Target, a bacterial sulfurtransferase: MHTHPAVDKEGYLRELADWNEEVAEYLAQQENIKLNASHWEVINLLRNFYRRHQASPATRALINLVKRELGTKKGRSVYLMKLFRGSPAKTANKIAGLPKPDNCI

Starting antibody Fv, with the heavy and light chains each numbered sequentially: VH: QVQLQESGPGLVKPSETLSLTCTVSGFSISKHNWHWVRQAPGKGLEWLGVIFSNGKTNYNTPFTSRLTISVDTSKNQFSLKLSSVTAADTAVYYCARLIFLDDTHWGQGTLVTVSS VL: EIVLTQSPDFQSVTPKEKVTITCRASQSVSSMLHWYQQKPDQSPKLLIKHATTLESGIPSRFSGSGSGTDFTLTINSLEAEDAATYYCQQDLSLPLTFGQGTKLEIK

The two are predicted to dock like this:
Amino acid sequence: MHTHPAVDKEGYLRELADWNEEVAEYLAQQENIKLNASHWEVINLLRNFYRRHQASPATRALINLVKRELGTKKGRSVYLMKLFRGSPAKTANKIAGLPKPDNCI
Amino acid sequence: QVQLQESGPGLVKPSETLSLTCTVSGFSISKHNWHWVRQAPGKGLEWLGVIFSNGKTNYNTPFTSRLTISVDTSKNQFSLKLSSVTAADTAVYYCARLIFLDDTHWGQGTLVTVSS
Amino acid sequence: EIVLTQSPDFQSVTPKEKVTITCRASQSVSSMLHWYQQKPDQSPKLLIKHATTLESGIPSRFSGSGSGTDFTLTINSLEAEDAATYYCQQDLSLPLTFGQGTKLEIK
Repeated sequence: MHTHPAVDKEGYLRELADWNEEVAEYLAQQENIKLNASHWEVINLLRNFYRRHQASPATRALINLVKRELGTKKGRSVYLMKLFRGSPAKTANKIAGLPKPDNCI
Repeated sequence: QVQLQESGPGLVKPSETLSLTCTVSGFSISKHNWHWVRQAPGKGLEWLGVIFSNGKTNYNTPFTSRLTISVDTSKNQFSLKLSSVTAADTAVYYCARLIFLDDTHWGQGTLVTVSS
Repeated sequence: EIVLTQSPDFQSVTPKEKVTITCRASQSVSSMLHWYQQKPDQSPKLLIKHATTLESGIPSRFSGSGSGTDFTLTINSLEAEDAATYYCQQDLSLPLTFGQGTKLEIK
């Protein structure tokens, strides 16, 4: 029995509590992304950040978070675009089941 | 420039409710997370809790039954209520905007004494 | 809950000497460890964020090192105004926790 998670018009999960790994894979599929270990380590950083701050990191904060936690080679725009395409902060937070990033934060 | 200022009674009787307000200037209170931290005389810093920009709260375990943190966006203020106080609740109370990205700001602190 | 244990609790130090203060976490906090200075009757002042990053306006004699569970704050050439109590604080997880503090005095 397969049900699609409820998403908004931009593809963000409407109910954050509905997220699990199967939902993450569904959301990634809608972005033409097949999740591997490199994606998951970023997704897990984002979800921890959200638990601590109740906020989705935008591009600069995401890059700094990844650089600090996963190293300088991964904390680069080019690396994150390779994983999450052209809007890595928006796409990564979407797949992580988190709200659209707030540029003020 | 962000500034935080604590206000409220400096003396509270045992069993009553300690009530403090933090007035924030220079920044919209709805755009950040806001913390309460206290320090008993001669002792260390103790985190009490946070209210997030989304309205959720998280309270340190010893205080979950007694602590309420709330926001009044129209006054750009957030507040602390601690019920059923004892002498052990005597402390300097700080409101704070703790590390998020690059910024921190602390109020100057206000001493609250619990005494009959 | 993540417990932070500082060493030493107290240290009396000669000016110009190098001082080290340690903070040990009961479990990994990755780089989510920050150092504060507090002088009598003042609010805590952030010195070092994310284990190693010096806060703007803090003298370069202060530095931080470590990751995971073991962290060090270093003052390379102690000044008289550095007499204060120093706290580490973690924000990897809630509840946020502080070390018990290290009081530095000048001989």

All structures and mutation effects here are computed predictions, not measurements.

## Heavy N54->S

Heavy N54->S, in CDR-H2, gives a large predicted loss against the starting design, which serves as the first reference. In that design, heavy N54 lies against target Q54, a loop residue, and hydrogen-bonds to it. With serine, the antibody cannot be placed on the target with confidence, so its new contacts are unknown. Serine is also polar, but it is shorter and has no amide, and it probably cannot meet target Q54 in the same way.

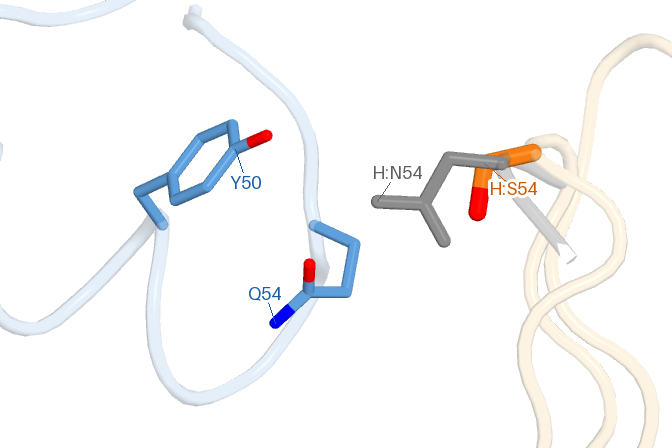
Heavy N54->S, with the old side chain in gray, the new one in orange, and target Y50 and Q54 in blue. Only one of the repeated predictions is pictured each time, with dashes for its possible hydrogen bonds; a bond that most other predictions lack is treated as absent in the text.

## Light S31->W

In CDR-L1, light S31->W brings a large predicted loss. The small serine of the reference hydrogen-bonds to E69, on a target helix. The variant has no reliable binding geometry to compare with this. A plausible reading is that tryptophan removes a hydroxyl well placed for the carboxylate and adds a ring system too bulky for the space beside the helix.

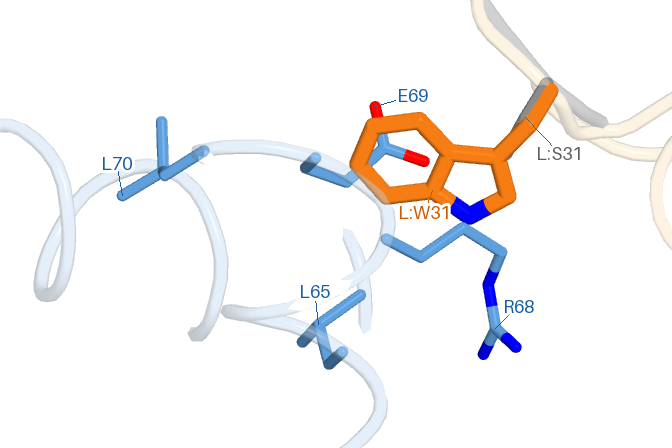
Light S31->W laid onto the reference pose, with target L65, R68, E69 and L70.

## Heavy N33->D

A large predicted loss follows from heavy N33->D, in CDR-H1. Heavy N33 makes a hydrogen bond to the backbone of target H53, whereas the modelled complex with aspartate is too uncertain to read. The two side chains are almost the same shape, which points to chemistry as the cause. Asparagine can donate a hydrogen bond to a backbone carbonyl. Aspartate normally cannot, and its charge is costly to take out of water.

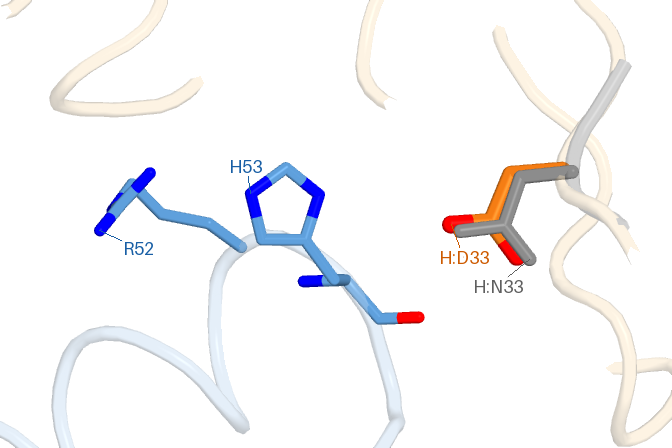
Heavy N33->D superposed on the reference pose, with target R52 and H53.

## Light L92->F

Light L92->F, in CDR-L3, yields a predicted gain. The leucine only grazes N48 and R52, which lie a turn apart on a target helix. With phenylalanine, the backbone of light residue 92 forms a hydrogen bond to target N48. Because the bond comes from the main chain, the ring's contribution is likely indirect, perhaps by settling the loop closer to the helix. This variant becomes the reference, and light F92 is carried forward.

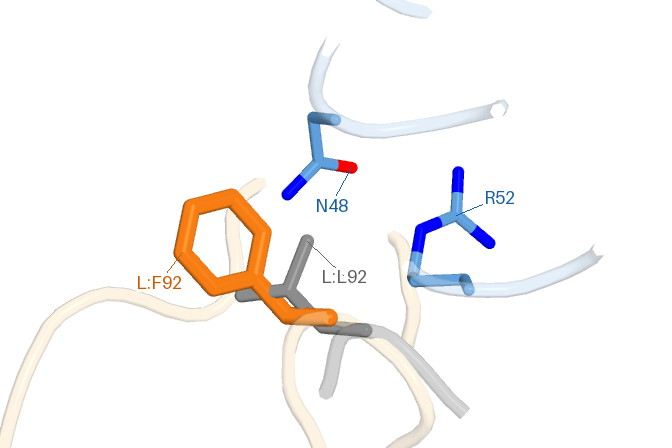
Light L92->F beside target N48 and R52.

## Heavy F100->S

The CDR-H3 mutation heavy F100->S results in a predicted loss. In the reference, the phenylalanine rests against target F49 and H53, two rings on neighboring turns of a helix. Serine keeps no consistent contact with the target. This patch appears to suit a broad, nonpolar side chain, and a small polar one leaves it uncovered. Heavy F100 stays.

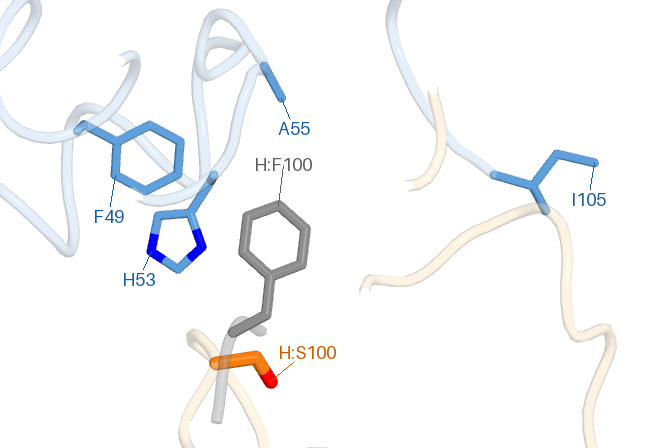
Heavy F100->S with target F49, H53, A55 and I105.

## Light S31->K

Light S31->K, in CDR-L1, comes out as a predicted loss. The serine's hydrogen bond to target E69 is gone, and the lysine makes only glancing contact with target R68 and E69. Lysine could in principle pair with the glutamate, but no salt bridge appears. Its length may carry the amine past the spot that the hydroxyl occupies, and the positive charge of target R68 may repel it. Together with the tryptophan result, this suggests that the position needs a short hydrogen-bonding side chain.

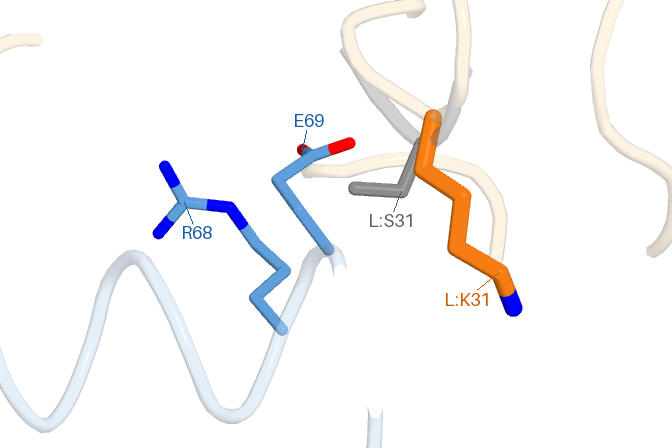
Light S31->K next to target R68 and E69.

## Heavy N33->D with light F92

On the reference that carries light F92, heavy N33->D again produces a large predicted loss. The CDR-H1 asparagine still bonds to the backbone of target H53 in this reference, and the aspartate variant again has no dependable placement. The change in CDR-L3 evidently does not make up for trading a neutral hydrogen-bond donor for a charged acceptor here.

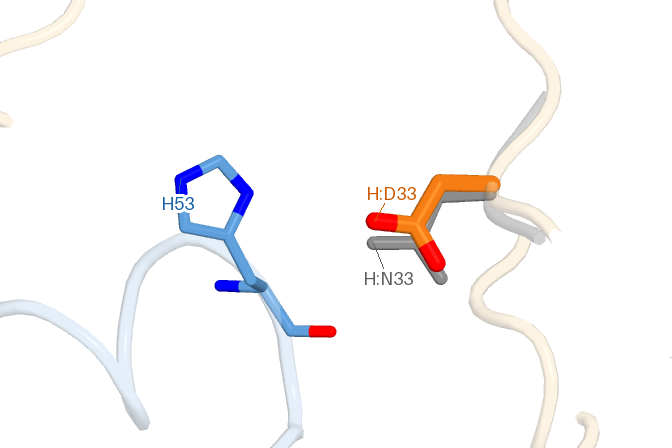
Heavy N33->D laid onto the reference pose, with target H53.

## Heavy F52->L

With heavy F52->L, in CDR-H2, the predicted loss is large. Heavy F52 lies across target R52, H53 and Q54, where the helix gives way to a loop. The prediction does not settle on a trustworthy complex for leucine, so the reason can only be inferred from the old contacts. Leucine keeps the hydrophobic character, but its smaller, branched shape probably cannot cover this stretch as a flat phenyl ring does.

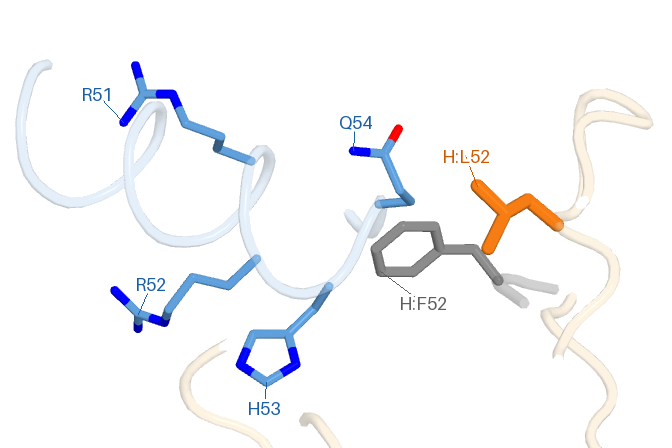
Heavy F52->L with target R51, R52, H53 and Q54.

## Heavy I29->V

Heavy I29->V, in CDR-H1, leaves the prediction essentially unchanged. Neither isoleucine nor valine has a lasting contact with the target. This position commonly points into the antibody and supports the loop, and a slightly smaller hydrophobic residue seems to be tolerated. The mutation offers no advantage, so the reference keeps heavy I29.

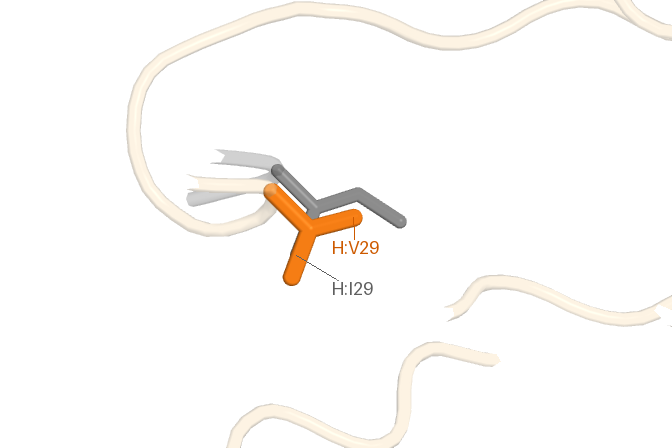
Heavy I29->V, with no target residue near enough to be drawn.

## Light T53->E

A predicted gain comes with light T53->E, in CDR-L2. The threonine has no stable partner on the target, while the longer, negatively charged glutamate forms a salt bridge with target R68. Nearby, light H50 also gains a hydrogen bond to R68. Arginine can donate hydrogen bonds in several directions, so the glutamate may hold it where the histidine can engage it too. The reference now carries light E53 along with light F92.

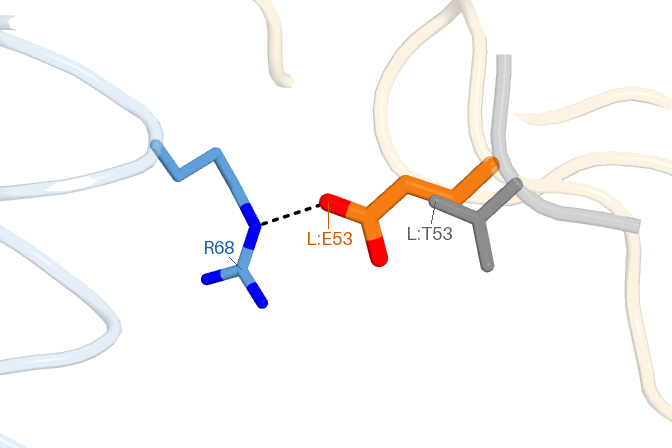
Light T53->E and target R68.

## Heavy F52->H

Heavy F52->H, in CDR-H2, leads to a large predicted loss. Histidine stays against target H53 and Q54 and adds a hydrogen bond to the H53 backbone, but it lacks the phenylalanine's contact with target R52. The rest of the loop changes too: heavy K56 comes to rest on target Q54, and heavy N54 loses its hydrogen bond to that residue.

The new contacts apparently do not compensate for the lost ones. Given the leucine result, neither hydrophobicity nor a ring seems sufficient alone, and the site appears to prefer the larger, nonpolar ring of phenylalanine.

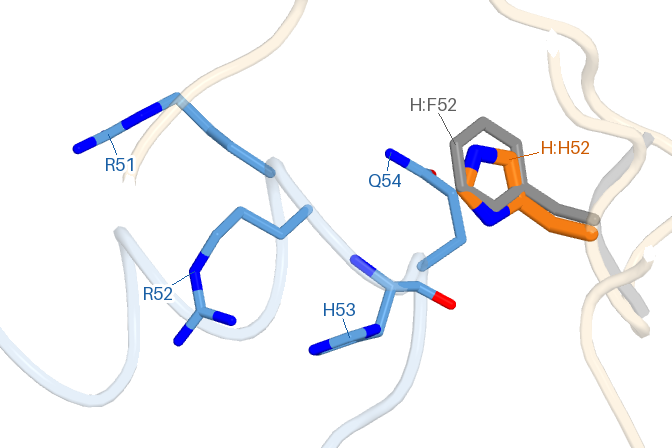
Heavy F52->H alongside target R51, R52, H53 and Q54.

## Heavy F100->S with light E53 and F92

Repeated on the current reference, heavy F100->S shows a large predicted loss. Here the CDR-H3 phenylalanine sits among target F49, H53, A55 and I105, and serine holds on to none of them. Heavy L101 picks up a contact with target F49, which does not appear to replace the ring. Light H50 also loses its hydrogen bond to target R68. The wider patch left uncovered and the disturbance to the light chain may explain why the mutation costs more in this background.

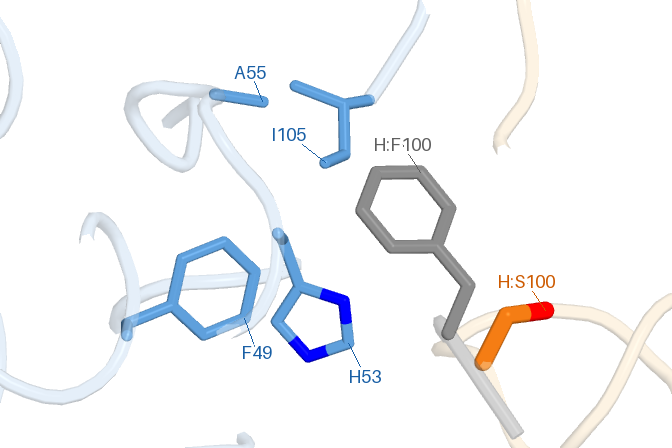
Heavy F100->S among target F49, H53, A55 and I105.

## Heavy N54->Q

Lengthening the CDR-H2 amide with heavy N54->Q gives a predicted loss. Like asparagine, the glutamine lies against target Q54 and hydrogen-bonds to it, and it also reaches that residue's backbone with a further hydrogen bond. The contacts therefore do not explain the result. A longer, more flexible side chain may cost more to hold in place, but that is conjecture. The reference retains asparagine.

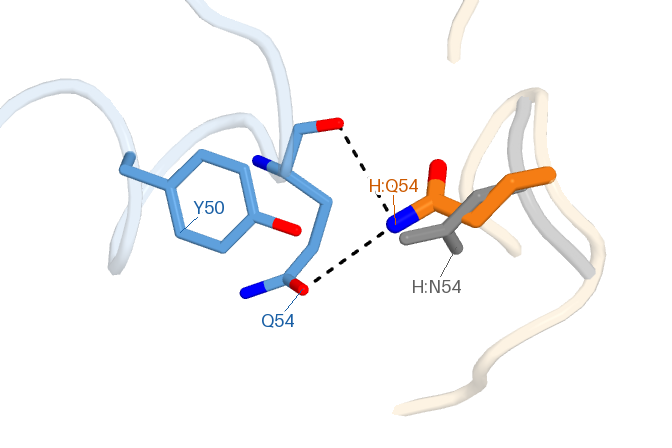
Heavy N54->Q with target Y50 and Q54.

## Light S30->L

Light S30->L, in CDR-L1, delivers a large predicted gain. The serine hydrogen-bonds to target E69, and leucine gives up that bond to lie against the same residue. Several contacts appear around it: the backbone of light S31 hydrogen-bonds to target E69, light D91 forms a salt bridge with target R52, and light F92 closes onto target N48.

Glutamate has a nonpolar stem below its charged tip, so a hydrophobic neighbor can suit it when other groups satisfy the carboxylate. Light S31 seems to fill that role, and the gain probably reflects better seating of both CDR-L1 and CDR-L3. Light L30 joins light E53 and F92 in the reference.

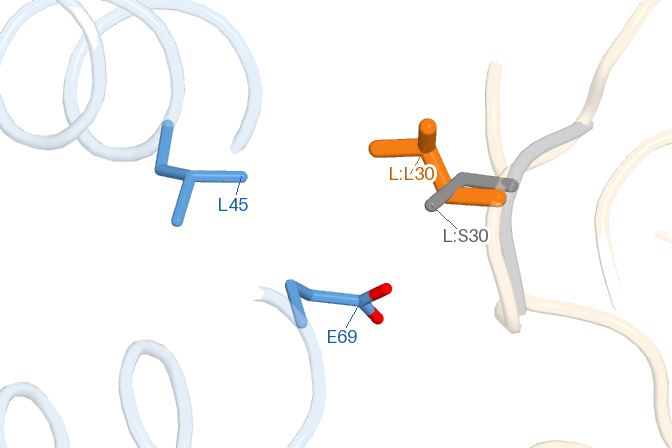
Light S30->L near target L45 and E69.

## Heavy N54->M

For heavy N54->M, in CDR-H2, the outcome is a predicted loss. Asparagine's hydrogen bond and close contact with target Q54 give way to a marginal touch from methionine, which is longer and largely nonpolar. Serine, glutamine and methionine all fall short here, which suggests that both the amide and the reach of asparagine matter. The reference is unchanged.

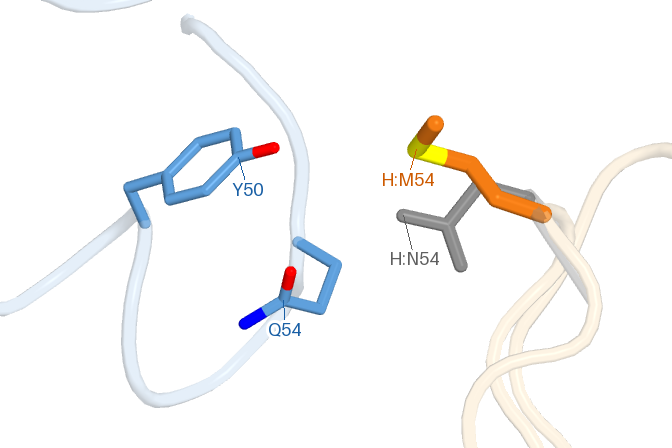
Heavy N54->M beside target Y50 and Q54.

## Final design

The best design of the series carries light S30->L, T53->E and L92->F, with the heavy chain unchanged. It shows a large predicted gain over the start, and its interface is modelled with confidence.

Final sequence: VH: QVQLQESGPGLVKPSETLSLTCTVSGFSISKHNWHWVRQAPGKGLEWLGVIFSNGKTNYNTPFTSRLTISVDTSKNQFSLKLSSVTAADTAVYYCARLIFLDDTHWGQGTLVTVSS VL: EIVLTQSPDFQSVTPKEKVTITCRASQSVLSMLHWYQQKPDQSPKLLIKHATELESGIPSRFSGSGSGTDFTLTINSLEAEDAATYYCQQDFSLPLTFGQGTKLEIK

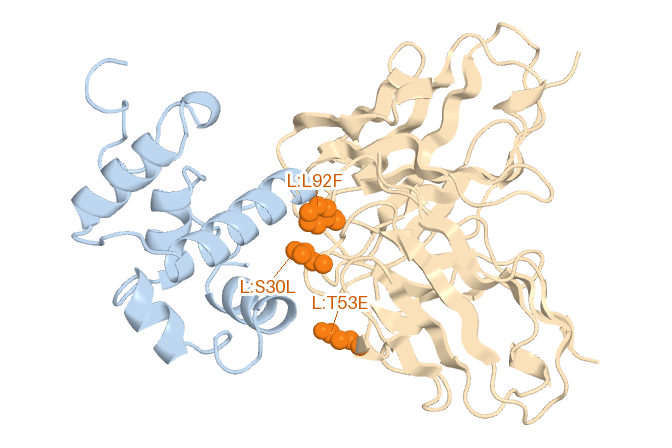
The whole final complex, with the target in pale blue, the antibody in pale orange, and the side chains that differ from the start as orange spheres.

## What the predictions favor

On the heavy chain, the predictions favor phenyl rings and short, neutral amides around target H53 and the loop that follows it. Heavy F52 covers target R52, H53 and Q54, and heavy F100 covers target F49, H53 and A55. Heavy N33 hydrogen-bonds to the backbone of target H53, and heavy N54 to target Q54.

On the light chain, they favor a hydrophobic residue next to a small polar one, L30 and S31, at target E69. An acidic light E53 suits target R68, with support from light H50, and an aromatic light F92 suits target N48. The modelled interface also includes salt bridges from light D91 to target R52 and from heavy D102 to target R68, with light M32 against target R52 and E69 and heavy L101 against target I105. No variant tests these last positions or light H50, so their preferences are unknown.

The predictions disfavor aspartate at heavy 33, smaller replacements for the rings at heavy 52 and 100, shorter or longer side chains at heavy 54, and bulky or long basic residues at light 31. An added hydrogen bond is a poor guide alone, since heavy H52 and heavy Q54 each bring one and still give predicted losses. The favored designs keep the heavy chain's rings and amides intact and fit the light chain more closely around target N48, R52, R68 and E69.